The starting design is an antibody Fv modelled against the CATRA-associated small protein domain-containing protein of Allocatelliglobosispora scoriae.

Target sequence: MSMFDLVASTRSTLLDLQDWQLTPEQWTRVDSLLTDLDAALSRSDTQALRSTRILLELCGPVRITRIGTEPTIAAPEHILERTNHLVHSLSLPLPPEQPARQEDNGDAGR

Starting design: VH: EVQLVESGGGLVQPGGSLRLSCAASGFTLSNFEMSWVRQAPGKGLEWVSVIDRYGNTHYADSVKGRFTISRHNSKNTLYLQMNSLRAEDTAVYYCARKLYDKDVWGQGTTVTVSS VL: DIVMTQSPSFLSASVGDRVTITCRASQGIDSRLLAWYQQKPGKAPKLLIYAASKLKSGVPSRFSGSGSGTEFTLTISSLQPEDFATYYCQQTFQYVPYTFGQGTKLEIK

The predicted pose of the binder on its target:
Amino acid sequence: MSMFDLVASTRSTLLDLQDWQLTPEQWTRVDSLLTDLDAALSRSDTQALRSTRILLELCGPVRITRIGTEPTIAAPEHILERTNHLVHSLSLPLPPEQPARQEDNGDAGR
Amino acid sequence: EVQLVESGGGLVQPGGSLRLSCAASGFTLSNFEMSWVRQAPGKGLEWVSVIDRYGNTHYADSVKGRFTISRHNSKNTLYLQMNSLRAEDTAVYYCARKLYDKDVWGQGTTVTVSS
Amino acid sequence: DIVMTQSPSFLSASVGDRVTITCRASQGIDSRLLAWYQQKPGKAPKLLIYAASKLKSGVPSRFSGSGSGTEFTLTISSLQPEDFATYYCQQTFQYVPYTFGQGTKLEIK
């Protein structure tokens, strides 16, 4: 899959998310994946972007076969806003990949 | 309320320099993709430059190498440094926060490049 | 670069008329990244339609948008005097530049 195709596919999935109906727990999972996606874009990490896109697609209604015990809801507003930011970020060329940046507080492992 | 206010426009000679400012209020500027869009007298809208949330910058070919978009996060202000100005850079310059259905535009500042 | 071509470039119509403005993209785009703007003289552009067909909050229901692929339309079902303006389409689908159409100036007879 080319970088152009990866970016286009990821952006399309984020746009589809606006119509998803998921449980609150499933939205919490989606929110975590949006954090991972933002980190991957921030670092131009193509491998992380590819992995996160796949996981995000698996959260969508086409992949969910639950006989639900909880009501589903539309995306919460904060998730829609995060999604819109990421759609815009995916409309710009990615910079060259950067090494991981360590903070003085030792953020890794927390 | 969310607001953008441009300033720094004026009359400048060809080859000169000018720095535009865009003061943001009601939101944290660095959390958003920010753009400059210009409009020459009697003409349509032309995208000029963008800075994304990560600090990456992009430019229209017509200004690449001459203009620099930047921001100062503690001042919550976006800048456009314009060097080597040409007559065709004469326009009203808008800053804009684009976010799908929540676009915000300033009122614009006028740059005139004339001998 | 994706070129956005509007037609007509100029339109004169009477109050009450149905008006249609067309925007063509040089290649297919995702309609969810197509917007329409209204600009009155001396003012900044104002978002009317996003995602090709969704009205921005506060925009009168006489405005509507449609289209997909390479062709998009903005329709004003019953033209009002305050609709005198220039209209622009814009795509944010591809990488920069985020291109605008050249504009359609609408005058009321």
């Amino acid at each position: 899959m080319s970088m152009f195709d990866l970016v286009a596919s990821t952006r399309s999935t984020l746009l589809d998310l606006q119509d998803w109906q998921l449980t609150p727990e499933q939205w919490t999972r989606v929110d975590s994946l949006l954090t991972d996606l933002d980190a991957a874009l921030s670092r131009s990490d193509t491998q992380a972007l590819r992995s996160t896109r796949i996981l995000l697609e698996l959260c969508g209604p086409v992949r969910i076969t639950r006989i639900g015990t909880e009501p589903t809801i539309a995306a919460p507003e904060h998730i829609l806003e995060r999604t819109n930011h990421l759609v815009h970020s995916l409309s710009l060329p990615l910079p060259p990949e950067q090494p991981a940046r360590q903070e003085d507080n030792g953020d890794a492992g927390r | 309320e969310v607001q953008l206010v441009e300033s720094g426009g004026g009359l400048v000679q060809p080859g000169g320099s000018l720095r535009l400012s865009c003061a943001a209020s009601g939101f944290t500027l660095s959390n958003f993709e920010m753009s400059w869009v210009r409009q020459a007298p009697g003409k349509g809208l032309e995208w000029v430059s963008v800075i994304d949330r990560y600090g990456n910058t992009h430019y229209a070919d017509s200004v690449k190498g001459r203009f620099t978009i930047s921001r100062h996060n503690s001042k919550n202000t976006l800048y456009l440094q314009m060097n080597s100005l040409r007559a065709e850079d004469t326009a009203v310059y808008y800053c804009a926060r684009k976010l799908y259905d929540k676009d915000v535009w300033g009122q614009g500042t006028t740059v005139t490049v004339s001998s | 670069d994706i070129v956005m071509t509007q037609s007509p470039s100029f339109l004169s119509a009477s109050v009450g008329d149905r008006v249609t403005i067309t925007c063509r993209a040089s290649q297919g785009i995702d309609s969810r990244l197509l917007a329409w703007y209204q600009q009155k003289p001396g003012k900044a552009p104002k978002l009317l339609i996003y995602a090709a067909s969704k009205l921005k909050s506060g925009v009168p229901s006489r405005f509507s948008g449609s289209g997909s692929g390479t062709e998009f339309t903005l329709t004003i079902s019953s033209l009002q005097p305050e609709d005198f303006a220039t209209y622009y389409c814009q795509q944010t689908f591809q990488y920069v530049p985020y291109t605008f159409g050249q504009g359609t100036k609408l005058e009321i007879k």

The heavy chain (HC, or VH) and light chain (LC, or VL) are each numbered sequentially. The HC sits against the target's helical N84 to S89 stretch and reaches target D38, while the LC covers the N-terminal helix. The chains meet over the loop at target L92 and P93. All structures and binding effects here are predictions from computer models, not measurements.

In the first round, LC R32 in CDR-L1 lies against target L15 and forms a salt bridge with D16. Is predicted binding weaker or stronger with LC R32Y? Much weaker. The variant finds no reliable placement, perhaps because tyrosine cannot supply the positive charge that pairs with the aspartate.

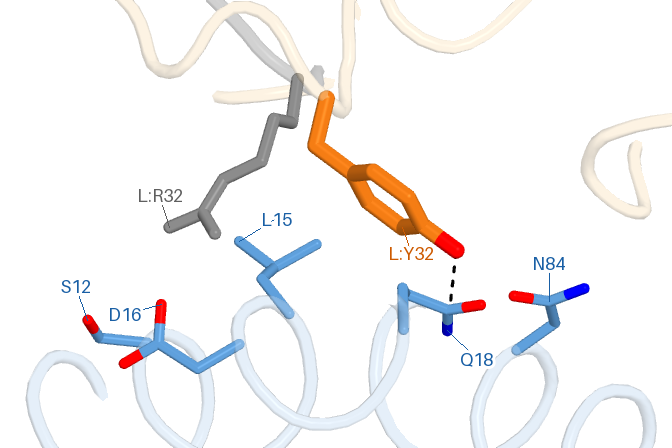
LC R32Y near target L15 and D16, with the old side chain gray, the new one orange and target residues blue. Dashes in these pictures mark polar contacts in a single prediction; a bond that most other predictions lack is treated as absent in the text.

HC F32 in CDR-H1 rests on target H85. Could you tell me whether HC F32A improves predicted affinity? No, it holds about steady. The binder shifts, the alanine only grazes target E81, and LC K54 gains a salt bridge with target D19, which may offset the lost ring. The starting design remains the running best.

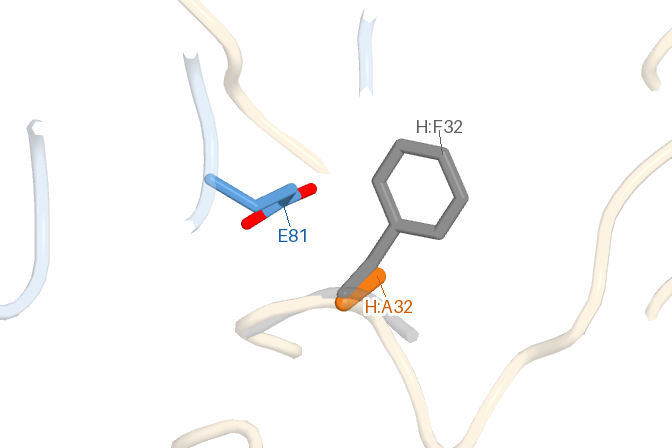
HC F32A beside target E81, with the two binders superposed.

HC R53 in CDR-H2 forms a salt bridge with target D38, leans on H85 and hydrogen-bonds to S89. HC L99 in CDR-H3 nestles against target N84 and H85. How is modelled binding affected by HC R53K together with HC L99R? Very negatively. No dependable complex emerges. Lysine shortens one side chain and arginine adds charge to a nonpolar one, but this round cannot apportion the blame.

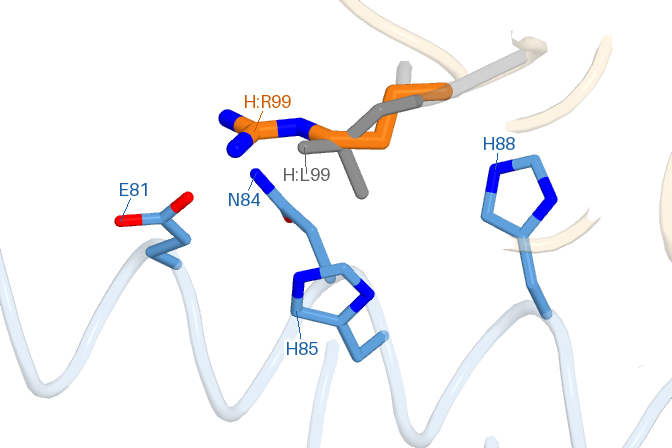
HC L99R superposed near target N84, H85 and H88.

LC Y98 in CDR-L3 presses against target S91. Is the LC Y98D variant predicted to be a poorer binder than the running best? Yes, far poorer. Its position on the target becomes uncertain. Aspartate probably leaves a gap where the ring was and puts a charge where water has little access.

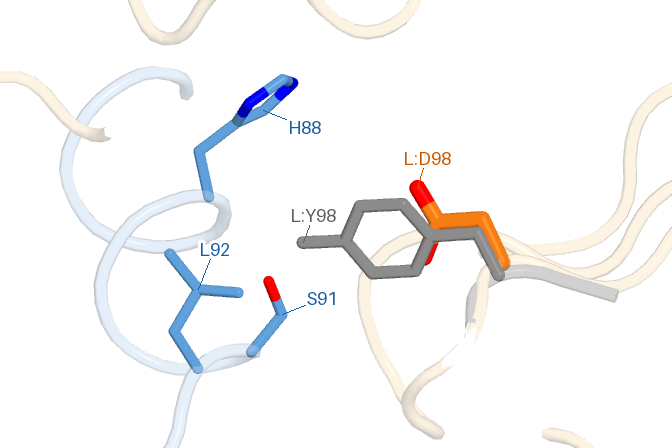
LC Y98D with target H88, S91 and L92.

HC H58 in CDR-H2 lies across target L92 and P93. Does the prediction come out weaker or stronger with HC H58Q? Far weaker, with no convincing docked arrangement. Leucine and proline offer a nonpolar surface that plausibly suits a flat ring better than a flexible amide.

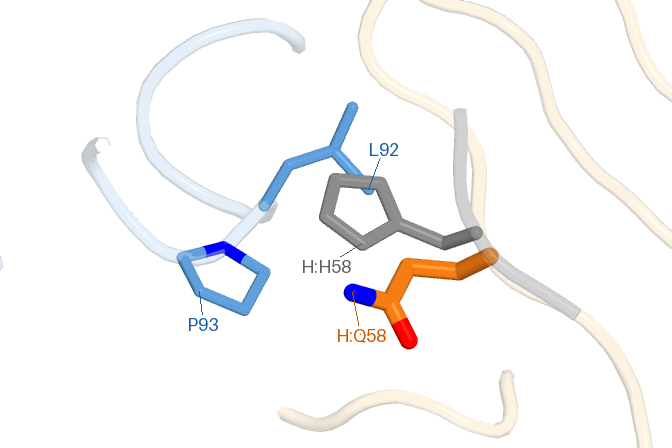
HC H58Q beside target L92 and P93.

HC E33 in CDR-H1 touches target H88 and hydrogen-bonds to it. Would you say that HC E33P improves computed affinity? No, it drops sharply, and the binder has no well-defined seat. Proline cannot make that side-chain hydrogen bond, and its constrained backbone may also distort the loop.

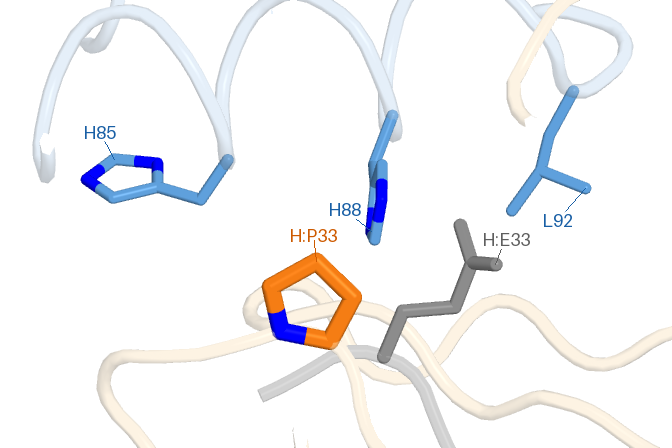
HC E33P with target H85, H88 and L92.

The next round returns to HC L99 and its contact with target N84 and H85. How is predicted binding affected by HC L99G? Very negatively. The modelled complex is unreliable. Glycine removes the side chain that fills this space and may make CDR-H3 too flexible.

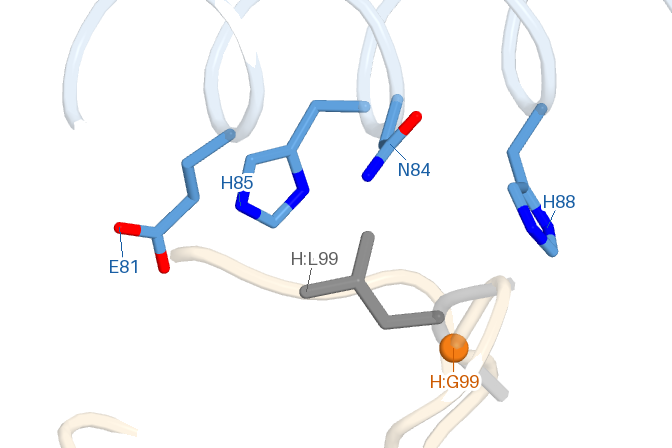
HC L99G superposed near target N84 and H85.

LC R32 still touches target L15 and pairs with D16. Is the LC R32V variant expected to bind more poorly than the running best? Yes, far more poorly, and it cannot be placed with confidence. Valine and tyrosine differ greatly in size but both lack a charge, which points to the salt bridge as the shared loss.

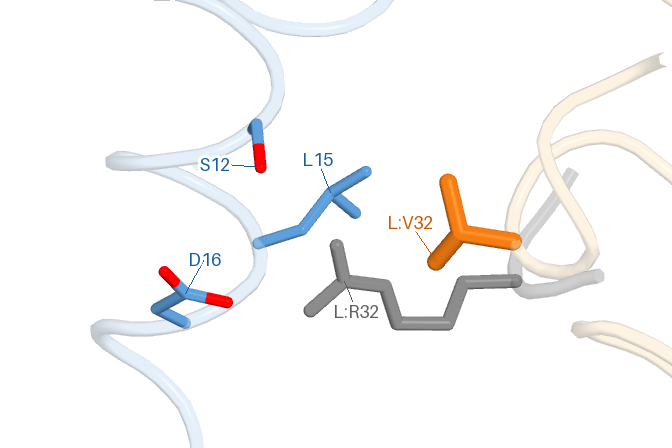
LC R32V superposed near target S12, L15 and D16.

HC L99 continues to sit on target N84 and H85. Is modelled binding weaker or stronger with HC L99K? Much weaker, without a trustworthy binding position. Although target E81 is nearby, a positive charge brings no evident benefit. Taken with the glycine and arginine variants, this suggests a site suited to compact, nonpolar bulk.

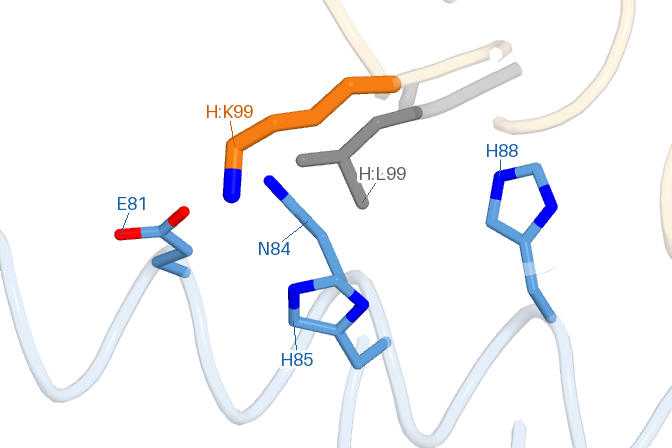
HC L99K superposed near target E81, N84 and H85.

HC E33 retains its hydrogen bond to target H88. Can you tell me whether HC E33Y improves predicted affinity? No, it drops. The tyrosine lies against target H85 and H88, but the binder shifts. HC F32 moves from target H85 to E81, HC Y54 reaches target H85, and HC H58 hydrogen-bonds to target H88. Meanwhile HC D52 leaves target L92, and HC R53 loses its salt bridge with target D38. Making room for the ring seems to cost more than it returns.

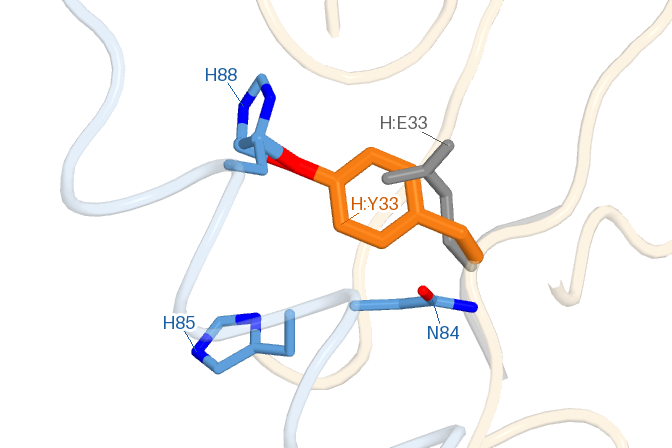
HC E33Y with target N84, H85 and H88, with the two binders superposed.

Back in CDR-L3, LC Y98 contacts target S91. How is computed binding affected by LC Y98F? Positively. Phenylalanine keeps that contact and also meets target L92. Unlike aspartate, it preserves the ring, and shedding the hydroxyl probably lets it settle against the nonpolar leucine. LC Y98F is carried forward in the new running best.

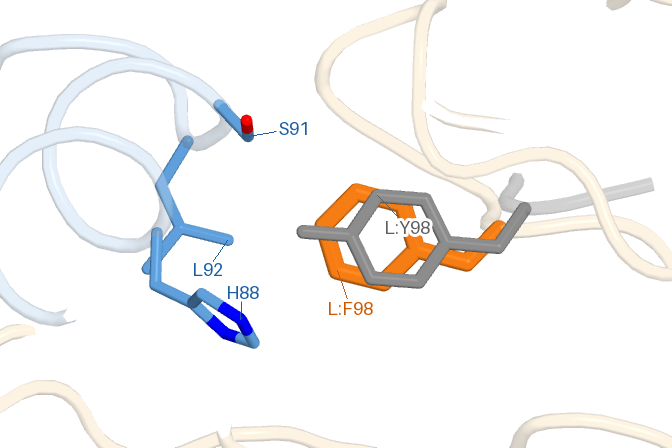
LC Y98F with target H88, S91 and L92.

HC R53 engages target D38, H85 and S89. Is the HC R53V variant predicted to be a poorer binder than the running best? No, it is roughly equivalent. The binder docks differently, with valine against target E81. The arginine may therefore be replaceable in another arrangement, though this says little about its worth in the present one. The mutation is not kept.

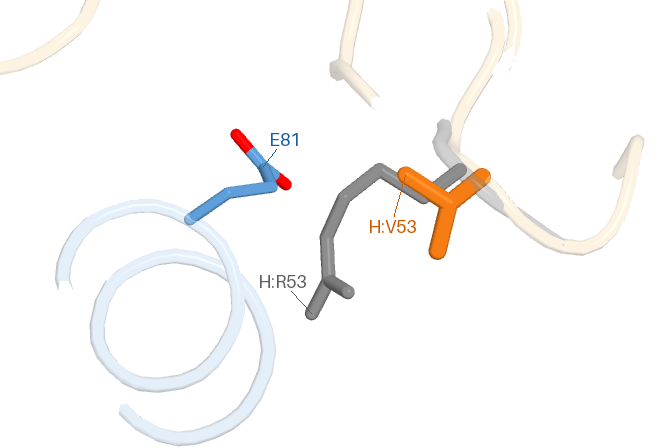
HC R53V beside target E81, with the two binders superposed.

In the running best, LC Y95 in CDR-L3 spans target F4, V7, S91, L92 and P93. Is predicted binding weaker or stronger with LC Y95D? Weaker. The binder takes up a different position, and the aspartate touches only target L92. A short, charged side chain seems ill suited to bridging the largely hydrophobic patch between the N-terminal helix and the loop.

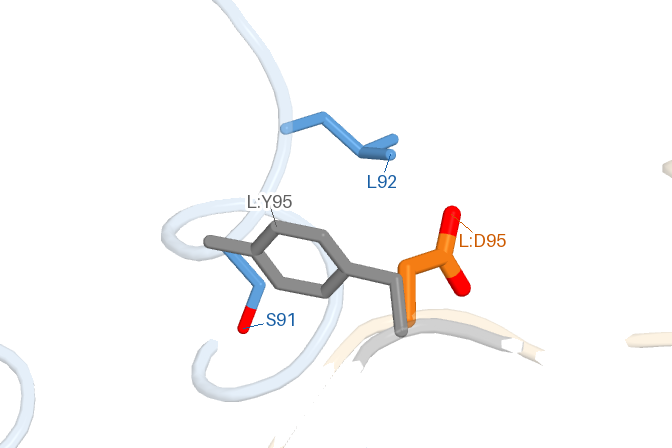
LC Y95D near target S91 and L92, with the two binders superposed.

HC K98 in CDR-H3 hydrogen-bonds through its backbone to target H88, and LC Q94 in CDR-L3 just brushes target S91. Could you say whether HC K98L with LC Q94H improves modelled affinity? No, it falls steeply. The leucine keeps the backbone bond, and the histidine lightly touches target F4 and S91. HC E33 gains a hydrogen bond to target S89, while LC L33 loses contact with target R11. These modest changes do not explain so large a drop, and neither mutation can be singled out.

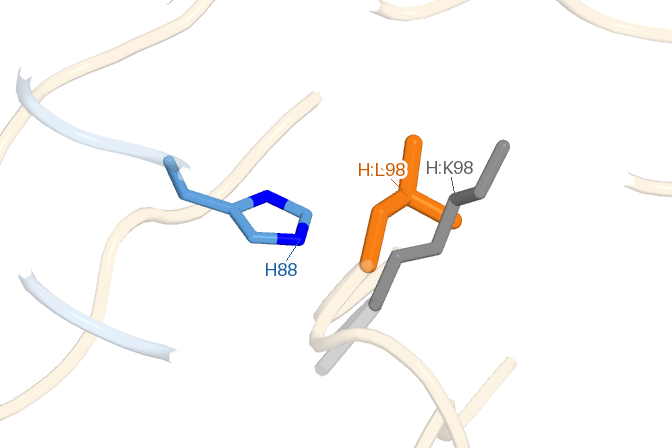
HC K98L beside target H88.

HC N31 in CDR-H1 skims target H85, and HC H58 rests on target L92 and P93. How is predicted binding affected by HC N31S together with HC H58Y? Positively. Serine remains at the fringe of target H85. Tyrosine keeps the contacts with target L92 and P93 and adds a hydrogen bond to the P93 backbone. It provides the ring that glutamine lacks, plus a far-reaching hydroxyl, so it is a plausible contributor, but neither mutation is tested alone. Both join LC Y98F in the running best.

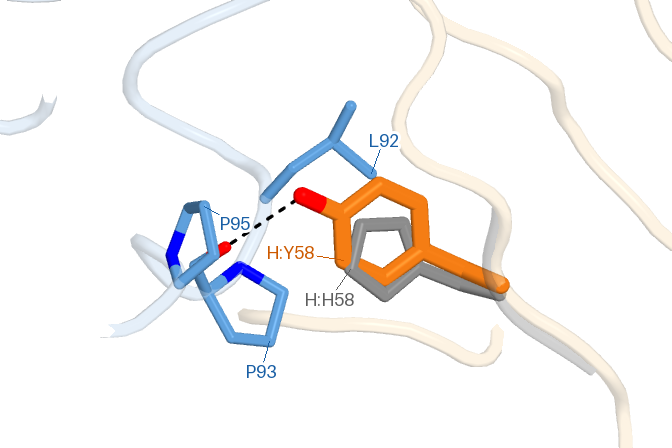
HC H58Y with target L92, P93 and P95.

HC Y54 in CDR-H2 hydrogen-bonds to target D38, lies against D38, L41 and S42, and uses its backbone to bond with target R101. Is the HC Y54P variant expected to be a poorer binder than the running best? Yes, much poorer. Proline retains only the contact with target S42, and farther away HC K102 loses its salt bridge with target E77. Losing the aromatic surface, the hydroxyl and the backbone NH at once probably undermines this side of the interface.

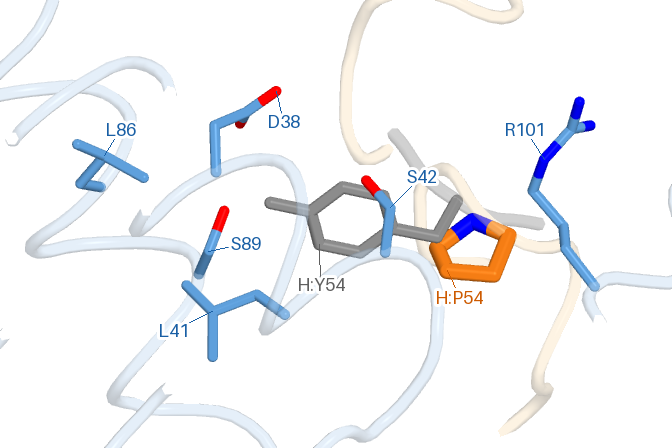
HC Y54P with target D38, L41, S42 and R101.

LC F98 sits against target S91 and L92. Is computed binding weaker or stronger with LC F98W? Far weaker. Tryptophan keeps these contacts and even hydrogen-bonds to the backbone of target S91. HC E33 gains a bond to target S89, but HC K98 loses its backbone bond to target H88. The larger ring may crowd the junction between the chains, although the contacts alone hardly account for the size of the drop.

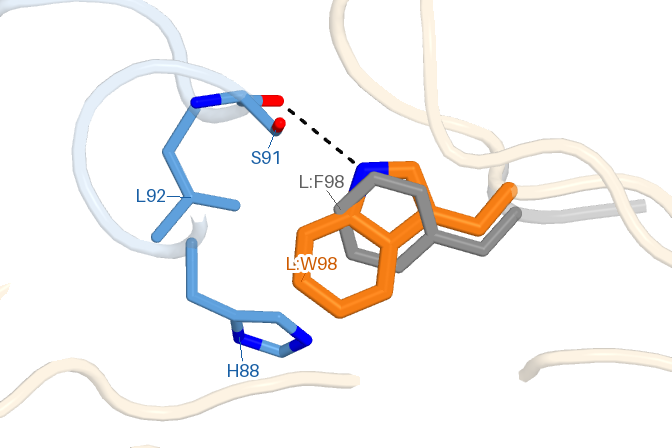
LC F98W with target H88, S91 and L92.

The best design overall carries HC N31S, HC H58Y and LC Y98F. It is predicted to bind far better than the starting design, with moderate confidence in the modelled interface.

Final design: VH: EVQLVESGGGLVQPGGSLRLSCAASGFTLSSFEMSWVRQAPGKGLEWVSVIDRYGNTYYADSVKGRFTISRHNSKNTLYLQMNSLRAEDTAVYYCARKLYDKDVWGQGTTVTVSS VL: DIVMTQSPSFLSASVGDRVTITCRASQGIDSRLLAWYQQKPGKAPKLLIYAASKLKSGVPSRFSGSGSGTEFTLTISSLQPEDFATYYCQQTFQYVPFTFGQGTKLEIK

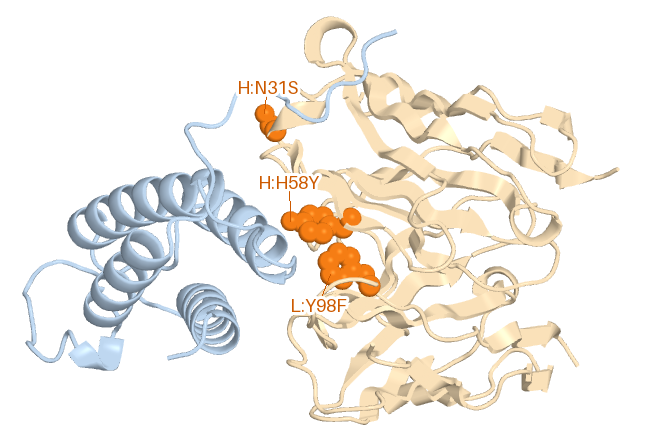
The whole final complex, with the target pale blue, the binder pale orange and the side chains that differ from the start as orange spheres.

For this target, the predictions favor aromatic side chains around S91, L92 and P93. LC position 98 does best with phenylalanine, ahead of tyrosine, aspartate and tryptophan. Tyrosine at LC 95 links that region to target F4. HC 58 appears to need a ring, with tyrosine favored in combination with HC S31.

Elsewhere, the models favor arginine at LC 32 opposite target D16, leucine at HC 99 against target N84 and H85, glutamate at HC 33 beside target H88, and tyrosine at HC 54 against target D38, L41 and S42. HC F32 and HC R53 can each give way to a smaller nonpolar residue, but only with altered docking and no predicted gain.

The predictions argue against aspartate in place of the CDR-L3 tyrosines, glycine or a positive charge at HC 99, proline at HC 33 or 54, and the pairing of HC K98L with LC Q94H. They also caution against adding bulk just to gain contacts, since a new contact or hydrogen bond can come with the loss of others nearby.